Side-chain changes in a minibinder designed against L-dopachrome isomerase

The starting design is a helical minibinder of 94 residues that rests its first two helices against L-dopachrome isomerase from Trichomonas vaginalis. All structures and binding effects described here are computed, and none has been measured.

Target sequence: MPALVIKTNAKFTEEEKSKATEELGNIVSKVLGKPISYVMVTLEDGVAVRFGGSDEKAAFMSLMSIGGLNRAVNKRASAALTKWFTDHGFQGDRIYIVFNPKSAEDWGFNGDTFA

Starting design: SRLLRTKEGMFRVGMRILFAFEEMQDAAANAGEAEETEARYREKRSAIYALLDAIKRAGSVEEARRELYRIADVAASHPVLGREMSRFVRRLLS

This is the structural model for those sequences.
Amino acid sequence: MPALVIKTNAKFTEEEKSKATEELGNIVSKVLGKPISYVMVTLEDGVAVRFGGSDEKAAFMSLMSIGGLNRAVNKRASAALTKWFTDHGFQGDRIYIVFNPKSAEDWGFNGDTFA
Amino acid sequence: SRLLRTKEGMFRVGMRILFAFEEMQDAAANAGEAEETEARYREKRSAIYALLDAIKRAGSVEEARRELYRIADVAASHPVLGREMSRFVRRLLS
Repeated sequence: MPALVIKTNAKFTEEEKSKATEELGNIVSKVLGKPISYVMVTLEDGVAVRFGGSDEKAAFMSLMSIGGLNRAVNKRASAALTKWFTDHGFQGDRIYIVFNPKSAEDWGFNGDTFA
Repeated sequence: SRLLRTKEGMFRVGMRILFAFEEMQDAAANAGEAEETEARYREKRSAIYALLDAIKRAGSVEEARRELYRIADVAASHPVLGREMSRFVRRLLS
């Protein structure tokens, strides 16, 4: 049950957001080995971001999941997610990704938890 | 358990088995031992996801139960993680 949350000061057109969320969802699915049907991606663009004293283009990501986040996966996910962003005009040293493993009891879905 | 009486309940128990299996692999990877476990883990994880989908599509409770027990067998068959998974599954399904 993965969720990728993205905040950036960059701006995307509506068409670009649609493509970005789809492609990033496919990356998360592949790297975690979880079916795309379990993956959620949210993209919040045009928000205030200052990093290292600069407001140049930057992105913050949080990847939450019930299972499938570990030392090896996190390195691969960081590489794959960063590459998508650098292919789209970001600098890799202006991207933070935080990996947040969650327990099933802390994950709500359809009025219940996965506990 | 009452969960083992319905398709929805069996899907939830199957998810519990999946999460335990993933947690055991994550612990192995965090301990620097992923090389021993990773290839067989990926194979069996994929099979478990396919079996979870089979529970969703099952035409009867009996069919869903068979698929749930296959999930348990797949997880327990891992050459390294299987012993601990067998203990977990035994407790869960008893």

Along binder helix 1, Arg12 pairs with target Asp112, Met15 touches target Met1, and Phe19 lies against target Ile66, Ala104 and Phe114. Further on, binder Glu22 pairs with target Lys34, while binder Asp26 and Asn30 hydrogen-bond to the target stretch from Gly68 to Arg71. From helix 2, Arg45 and Tyr49 meet the target between Leu32 and Tyr38, and Glu38 pairs with target Arg76. Every change is made in the binder and compared with the running best, initially this design.

The first design carries p.Arg40Asp, and predicted affinity is maintained. Neither side chain at this helix 2 position holds a contact with the target, which may be why reversing the charge matters so little. The change is not kept.

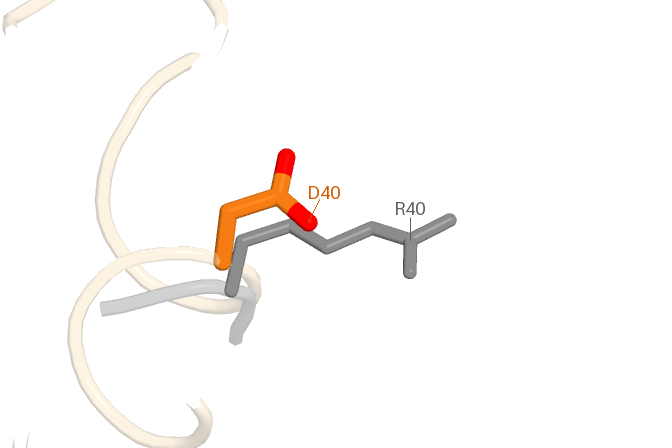
The site of p.Arg40Asp, with no target residue near enough to draw; close-ups show the old side chain in gray, the new in orange and target residues in blue. Dashes in these pictures mark polar contacts in a single prediction; only those that persist from model to model count as bonds in the text.

The modelled interaction of the p.Ala29Val variant keeps the strength of the running best. Alanine and valine both lean on target Asn70 from helix 1, so the extra methyl groups find no new partner. Alanine stays.

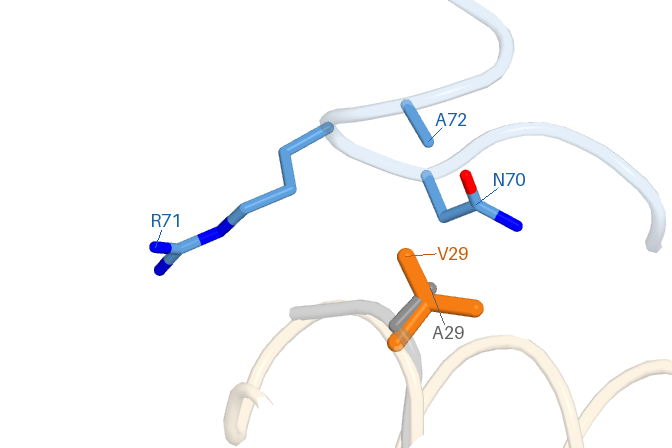
The p.Ala29Val change beside target Asn70, Arg71 and Ala72.

Compared with the running best, p.Gln25Lys is predicted to reduce affinity sharply, and is dropped. Neither residue at this helix 1 position engages the target consistently, so the contacts leave the loss unexplained.

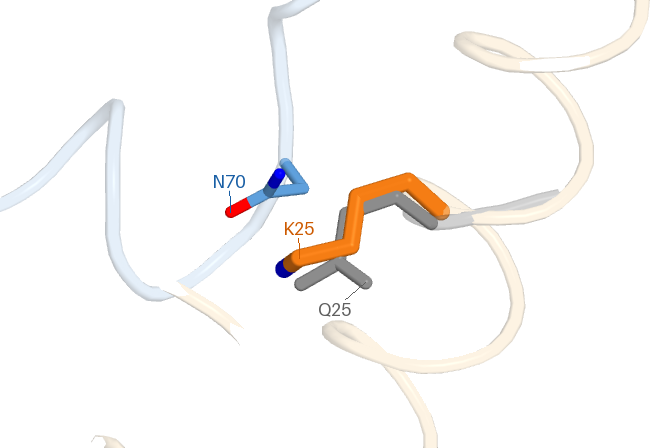
The p.Gln25Lys change with target Asn70.

With p.Asp26Leu, predicted affinity worsens greatly. From helix 1, the aspartate hydrogen-bonds to target Asn70 and the backbone of target Gly68. Leucine is similar in shape but has no polar side-chain atoms, and the variant cannot be placed reliably on the target. Aspartate is retained.

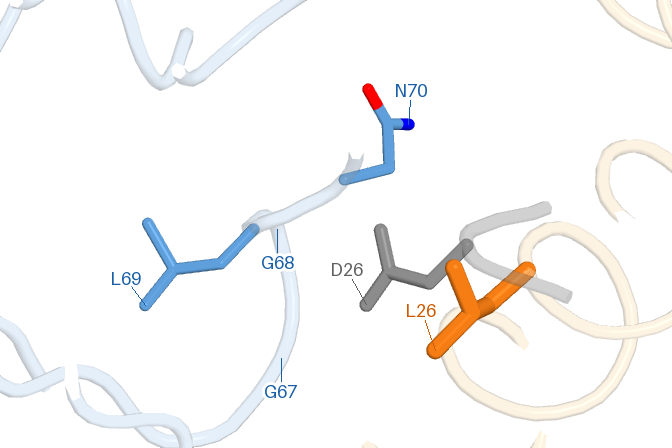
The p.Asp26Leu change with the target loop from Gly67 to Asn70.

The computed interaction of the p.Phe11Trp variant gains strength over the running best. Phenylalanine, early in helix 1, only grazes target Tyr38, whereas tryptophan rests against target Met1, Tyr38, Phe109 and Phe114. Its larger ring system probably covers a hydrophobic patch that phenylalanine cannot span.

Nearby, binder Met15 gains contact with target Tyr38. Binder Arg12 trades its salt bridge to target Asp112 and its bond to the target Ala115 backbone for hydrogen bonds to the backbone of target Phe109 and Thr113. This design becomes the running best.

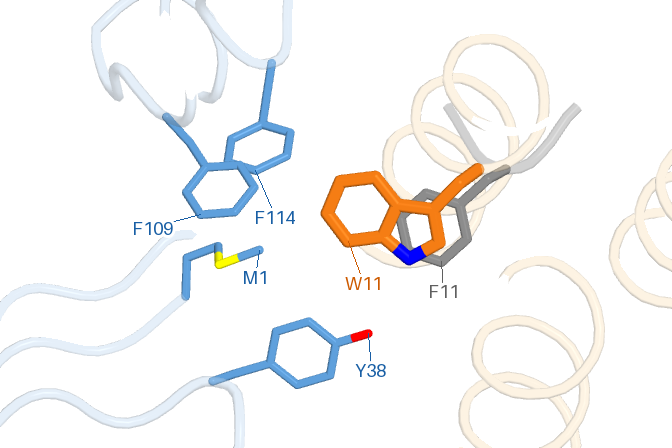
The p.Phe11Trp change among target Met1, Tyr38, Phe109 and Phe114.

Together, p.Glu8Asp + p.Glu23Arg are predicted to reduce affinity. Both lie in helix 1. Position 8 has no lasting target contact either way, while arginine gives up the faint contact of Glu23 with target Ile66, Gly67 and Lys102. Binder Trp11 and Arg12 also lose target Phe109, and binder Met15 loses target Tyr38. A positive charge near that lysine may be unwelcome, but neither change is tested alone. Both are discarded.

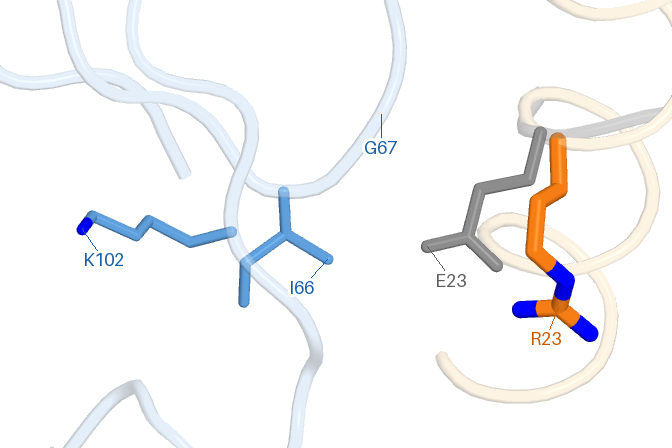
The p.Glu23Arg change near target Ile66, Gly67 and Lys102.

For p.Ala28Leu, expected affinity is maintained. This helix 1 position stays clear of the target with either residue, so the added hydrophobic bulk apparently has nothing to cover. It is not carried forward.

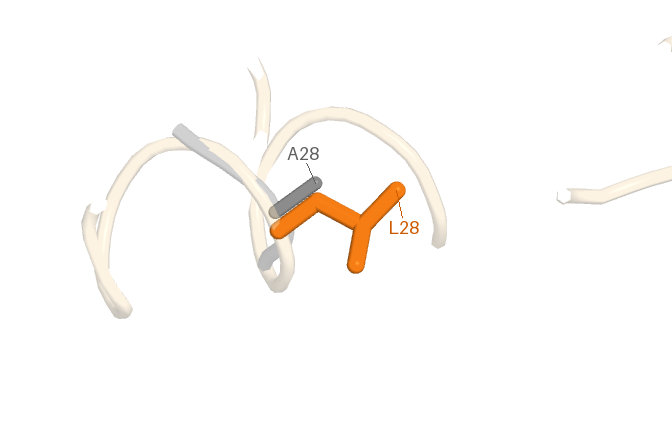
The site of p.Ala28Leu, with no target residue within drawing range.

The p.Arg45Tyr + p.Tyr49Trp variant keeps the modelled strength of the running best. On helix 2, Arg45 hydrogen-bonds to the backbone of target Leu32 and touches target Gly33; tyrosine instead lies along target Gly33 and Lys34 and bonds to the lysine. Trp49 gives up the bond that Tyr49 makes to that lysine, keeps target Pro35 and Tyr38, and reaches target Met1.

Meanwhile, binder Trp11 loses target Met1 and Phe109, and binder Arg12 returns to its starting partners. Gains and losses seem to cancel, and the pair is not adopted.

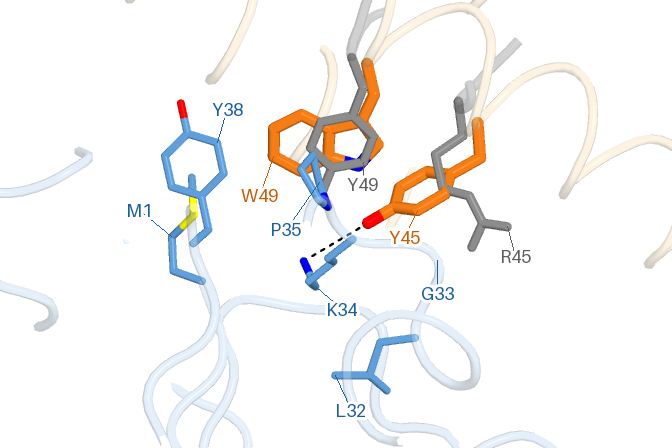
The p.Arg45Tyr + p.Tyr49Trp changes with target Met1, Leu32 to Pro35, and Tyr38.

Now made alongside Trp11, p.Ala29Val is predicted to preserve affinity. Valine again touches target Asn70 as alanine does, while binder Asn30 loses some packing against target Arg71. The running best is unchanged.

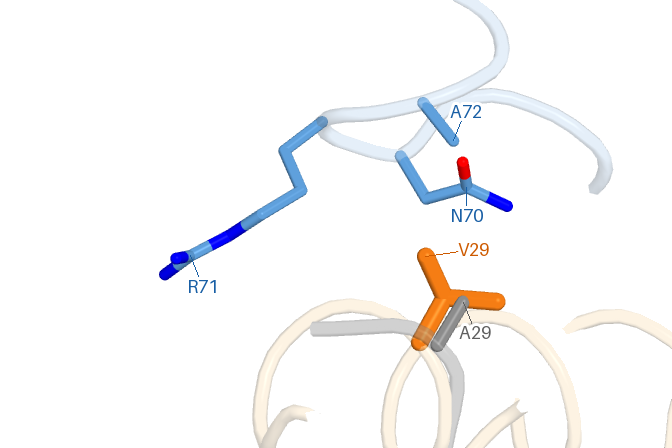
The p.Ala29Val change with target Asn70, Arg71 and Ala72.

With p.Arg83Pro, computed affinity is maintained. Proline often disturbs helices, but this site in helix 4 has no sustained target contact with either residue and appears to tolerate it. The change is not retained here.

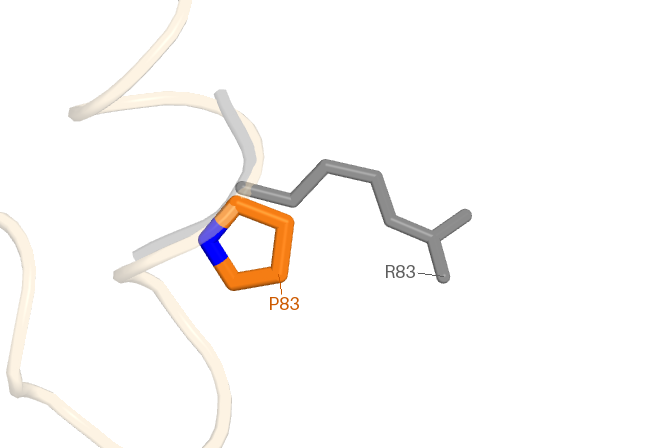
The site of p.Arg83Pro, where no target residue is close enough to show.

The predicted interaction of the p.Asn30Tyr variant loses much strength against the running best. Near the end of helix 1, Asn30 nestles against target Asn70 and Arg71, hydrogen-bonding to the latter through both backbone and side chain. Tyrosine holds none of this, and binder Asp26 also loses its bond to target Asn70. The compact amide seems to suit the site, and it stays.

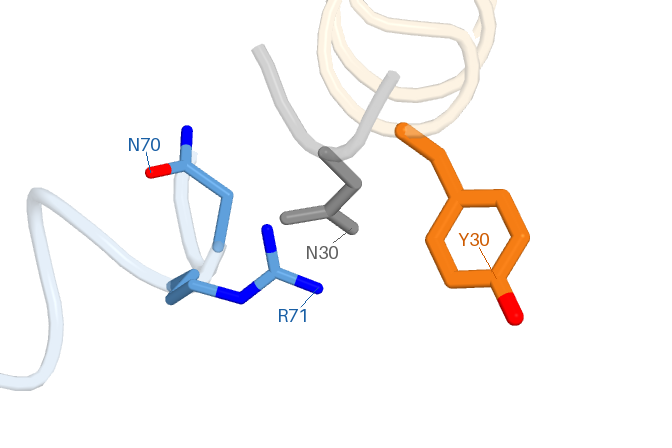
The p.Asn30Tyr change beside target Asn70 and Arg71.

Relative to the running best, p.Glu22Tyr is predicted to reduce affinity greatly. Glu22, in helix 1, forms a salt bridge with target Lys34 and touches target Gly67. Tyrosine lies against both and against target Gly68, but has no charge to offer, and binder Met15 slips from target Tyr38 and Phase114's aromatic surface. Broader contact apparently cannot replace the charge pair, so glutamate remains.

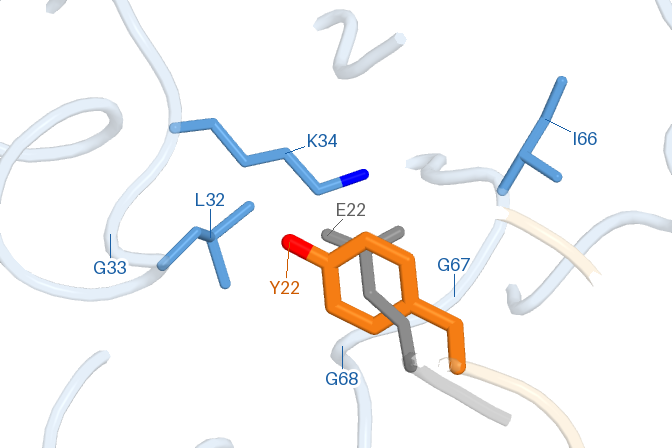
The p.Glu22Tyr change between target Leu32 to Lys34 and Ile66 to Gly68.

For p.Asp26Ile, modelled affinity worsens steeply. Isoleucine merely brushes target Gly68 and Leu69, without the hydrogen bonds of aspartate, and binder Ala29 and Asn30 lose their packing against target Asn70. As with leucine, a nonpolar side chain seems ill matched to this polar loop, and it is set aside.

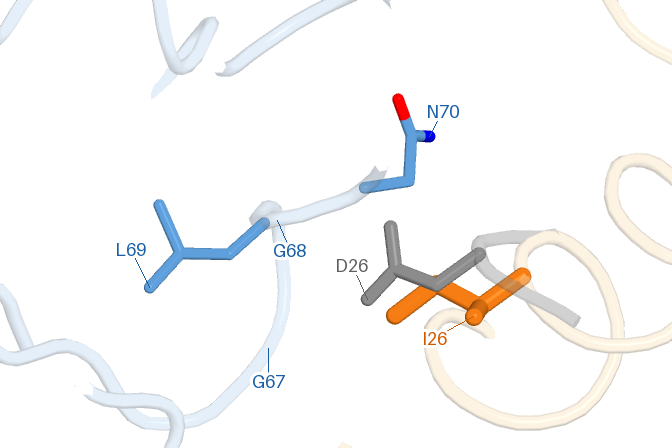
The p.Asp26Ile change with target Gly67, Gly68, Leu69 and Asn70.

The computed interaction of the p.Glu38Arg variant keeps the strength of the running best. Glu38 of helix 2 pairs with target Arg76 in the starting design but by now scarcely reaches it, and arginine makes no stable contact. Binder Arg42 also ceases to sit near the like charge of that target arginine. The old salt bridge appears dispensable, but the change is not kept.

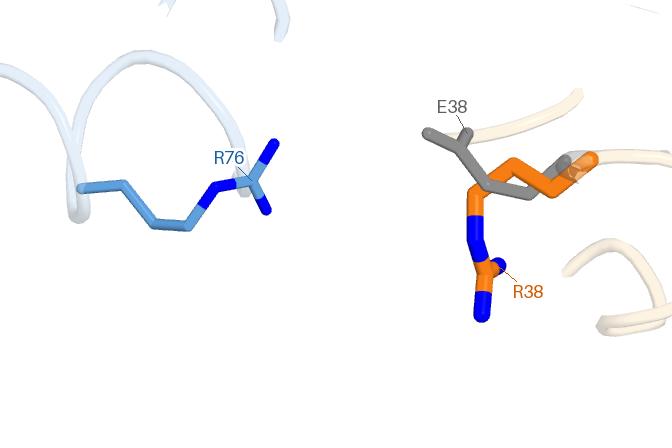
The p.Glu38Arg change with target Arg76.

Against the running best, p.Asn30Gly is predicted to reduce affinity by a wide margin. Glycine holds none of the asparagine's contacts with target Asn70 and Arg71, and binder Asp26 loses packing against target Asn70. Since tyrosine fares similarly, the missing amide is a likelier common cause than size. Asparagine is retained.

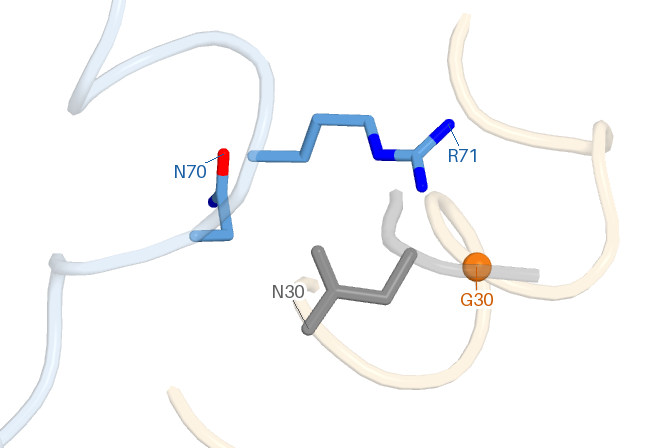
The p.Asn30Gly change beside target Asn70 and Arg71.

With p.Asp26Phe, expected affinity worsens markedly. The ring touches target Asn70 but cannot reproduce the aspartate's hydrogen bonds, and binder Asn30 loses its backbone bond to target Arg71. Aspartate stays, and the results at positions 26 and 30 suggest that each helps seat the other.

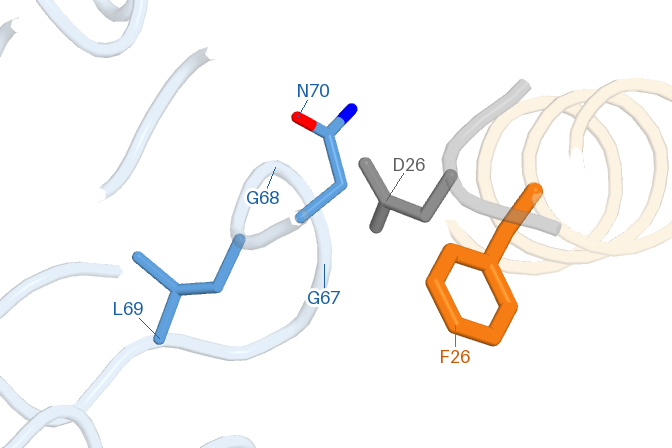
The p.Asp26Phe change with the target loop from Gly67 to Asn70.

The modelled interaction of the p.Leu3Arg + p.Arg83Pro variant gains strength over the running best. Leu3, in the loop before helix 1, has no persistent target contact. Arginine there forms a salt bridge with target Asp112 and a hydrogen bond to the backbone of target Ala115, taking up the partners that binder Arg12 left when Trp11 arrived.

Pro83 remains off the interface and makes little difference alone on the same background, so the gain probably comes from Arg3. Both changes enter the new running best.

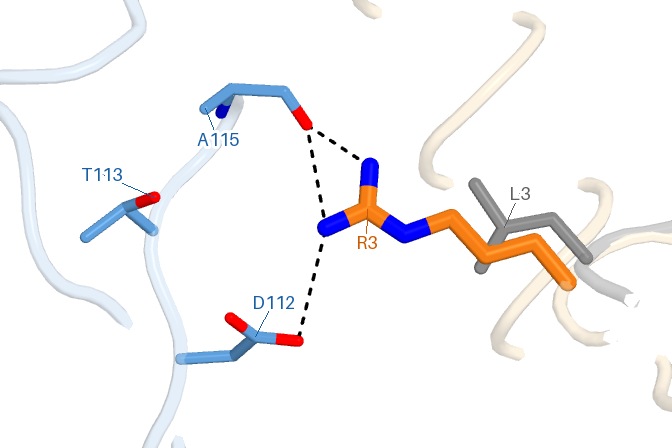
The p.Leu3Arg change with target Asp112, Thr113 and Ala115.

In combination, p.Phe19Gly + p.Asn30Leu are predicted to reduce affinity severely. In the middle of helix 1, Phe19 lies against target Met1, Ile66, Ala104 and Phe114, whereas glycine only skims target Ile66. Leu30 loses the asparagine's hold on target Asn70 and Arg71. Removing the ring plausibly leaves a cavity, but other replacements of Asn30 are very costly alone, so the share due to Gly19 is unknown. Neither is kept.

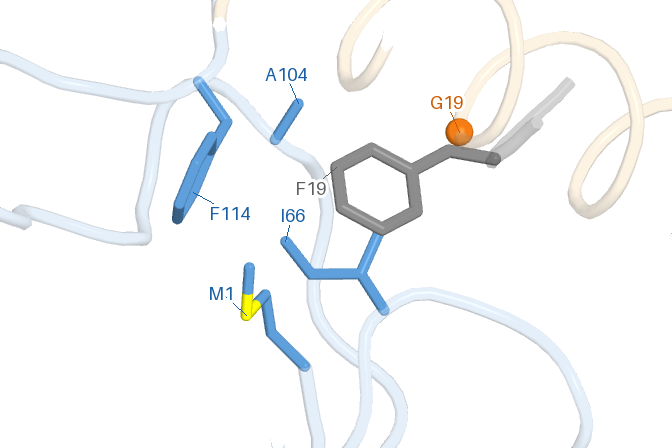
The p.Phe19Gly change with target Met1, Ile66, Ala104 and Phe114.

For p.Arg12Leu + p.Met15Tyr, predicted affinity worsens. On helix 1, Leu12 touches target Asp112 and Phe114 but cannot make the arginine's hydrogen bonds to the backbone of target Phe109 and Thr113. Tyr15 keeps target Met1 and Phe114 but loses target Tyr38, as does binder Tyr49. Lost bonds or crowding by the rigid ring could be responsible, and the pair is dropped without separating the two.

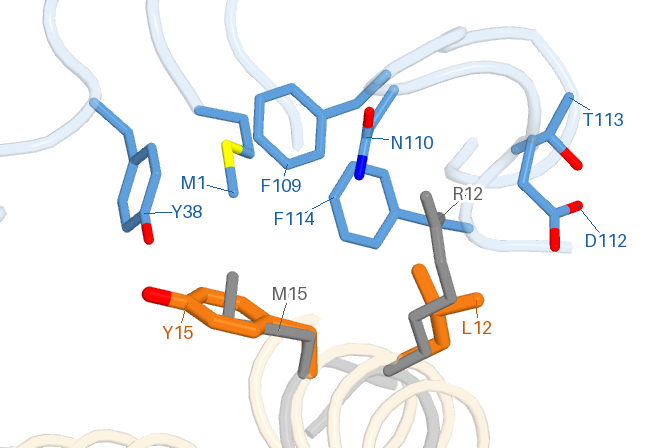
The p.Arg12Leu + p.Met15Tyr changes with target Met1, Tyr38, Phe109, Asn110 and Asp112 to Phe114.

The best design overall is therefore p.Leu3Arg + p.Phe11Trp + p.Arg83Pro. It is predicted to bind far more strongly than the starting design, and its interface is modelled with confidence.

Final design: SRRLRTKEGMWRVGMRILFAFEEMQDAAANAGEAEETEARYREKRSAIYALLDAIKRAGSVEEARRELYRIADVAASHPVLGPEMSRFVRRLLS

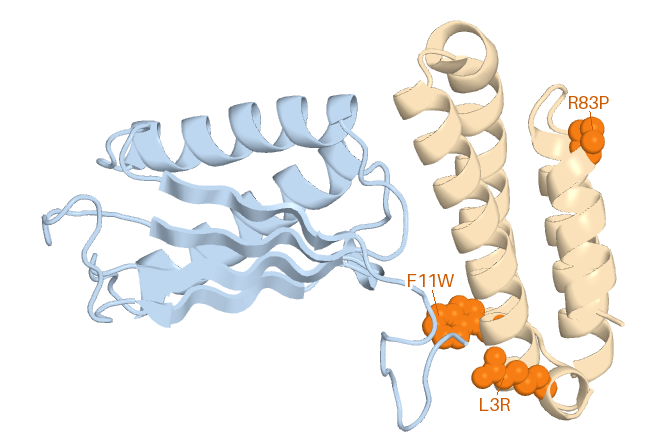
The final complex, with the target in pale blue, the binder in pale orange and side chains that differ from the start as orange spheres.

For this target, the predictions favor a hydrophobic centre flanked by well-matched polar groups. A large aromatic at binder position 11 covers target Met1, Tyr38, Phe109 and Phe114, with binder Met15 and Phe19 extending the nonpolar surface. On one side, arginine at position 3 meets target Asp112, and arginine at position 12 bonds to the neighbouring backbone. Positions 12, 15 and 19 are changed only within pairs, so their individual importance is less certain.

On the other side, the predictions favor glutamate at position 22 for target Lys34, and short hydrogen-bonding side chains, Asp26 and Asn30, for the target stretch from Gly68 to Arg71. They argue against tyrosine at 22, hydrophobic residues at 26, tyrosine or glycine at 30 and, for unclear reasons, lysine at 25. Binder positions 45 and 49 accept a different aromatic arrangement when changed together, while the changes tried at 28, 29, 38, 40 and 83 offer no predicted advantage of their own.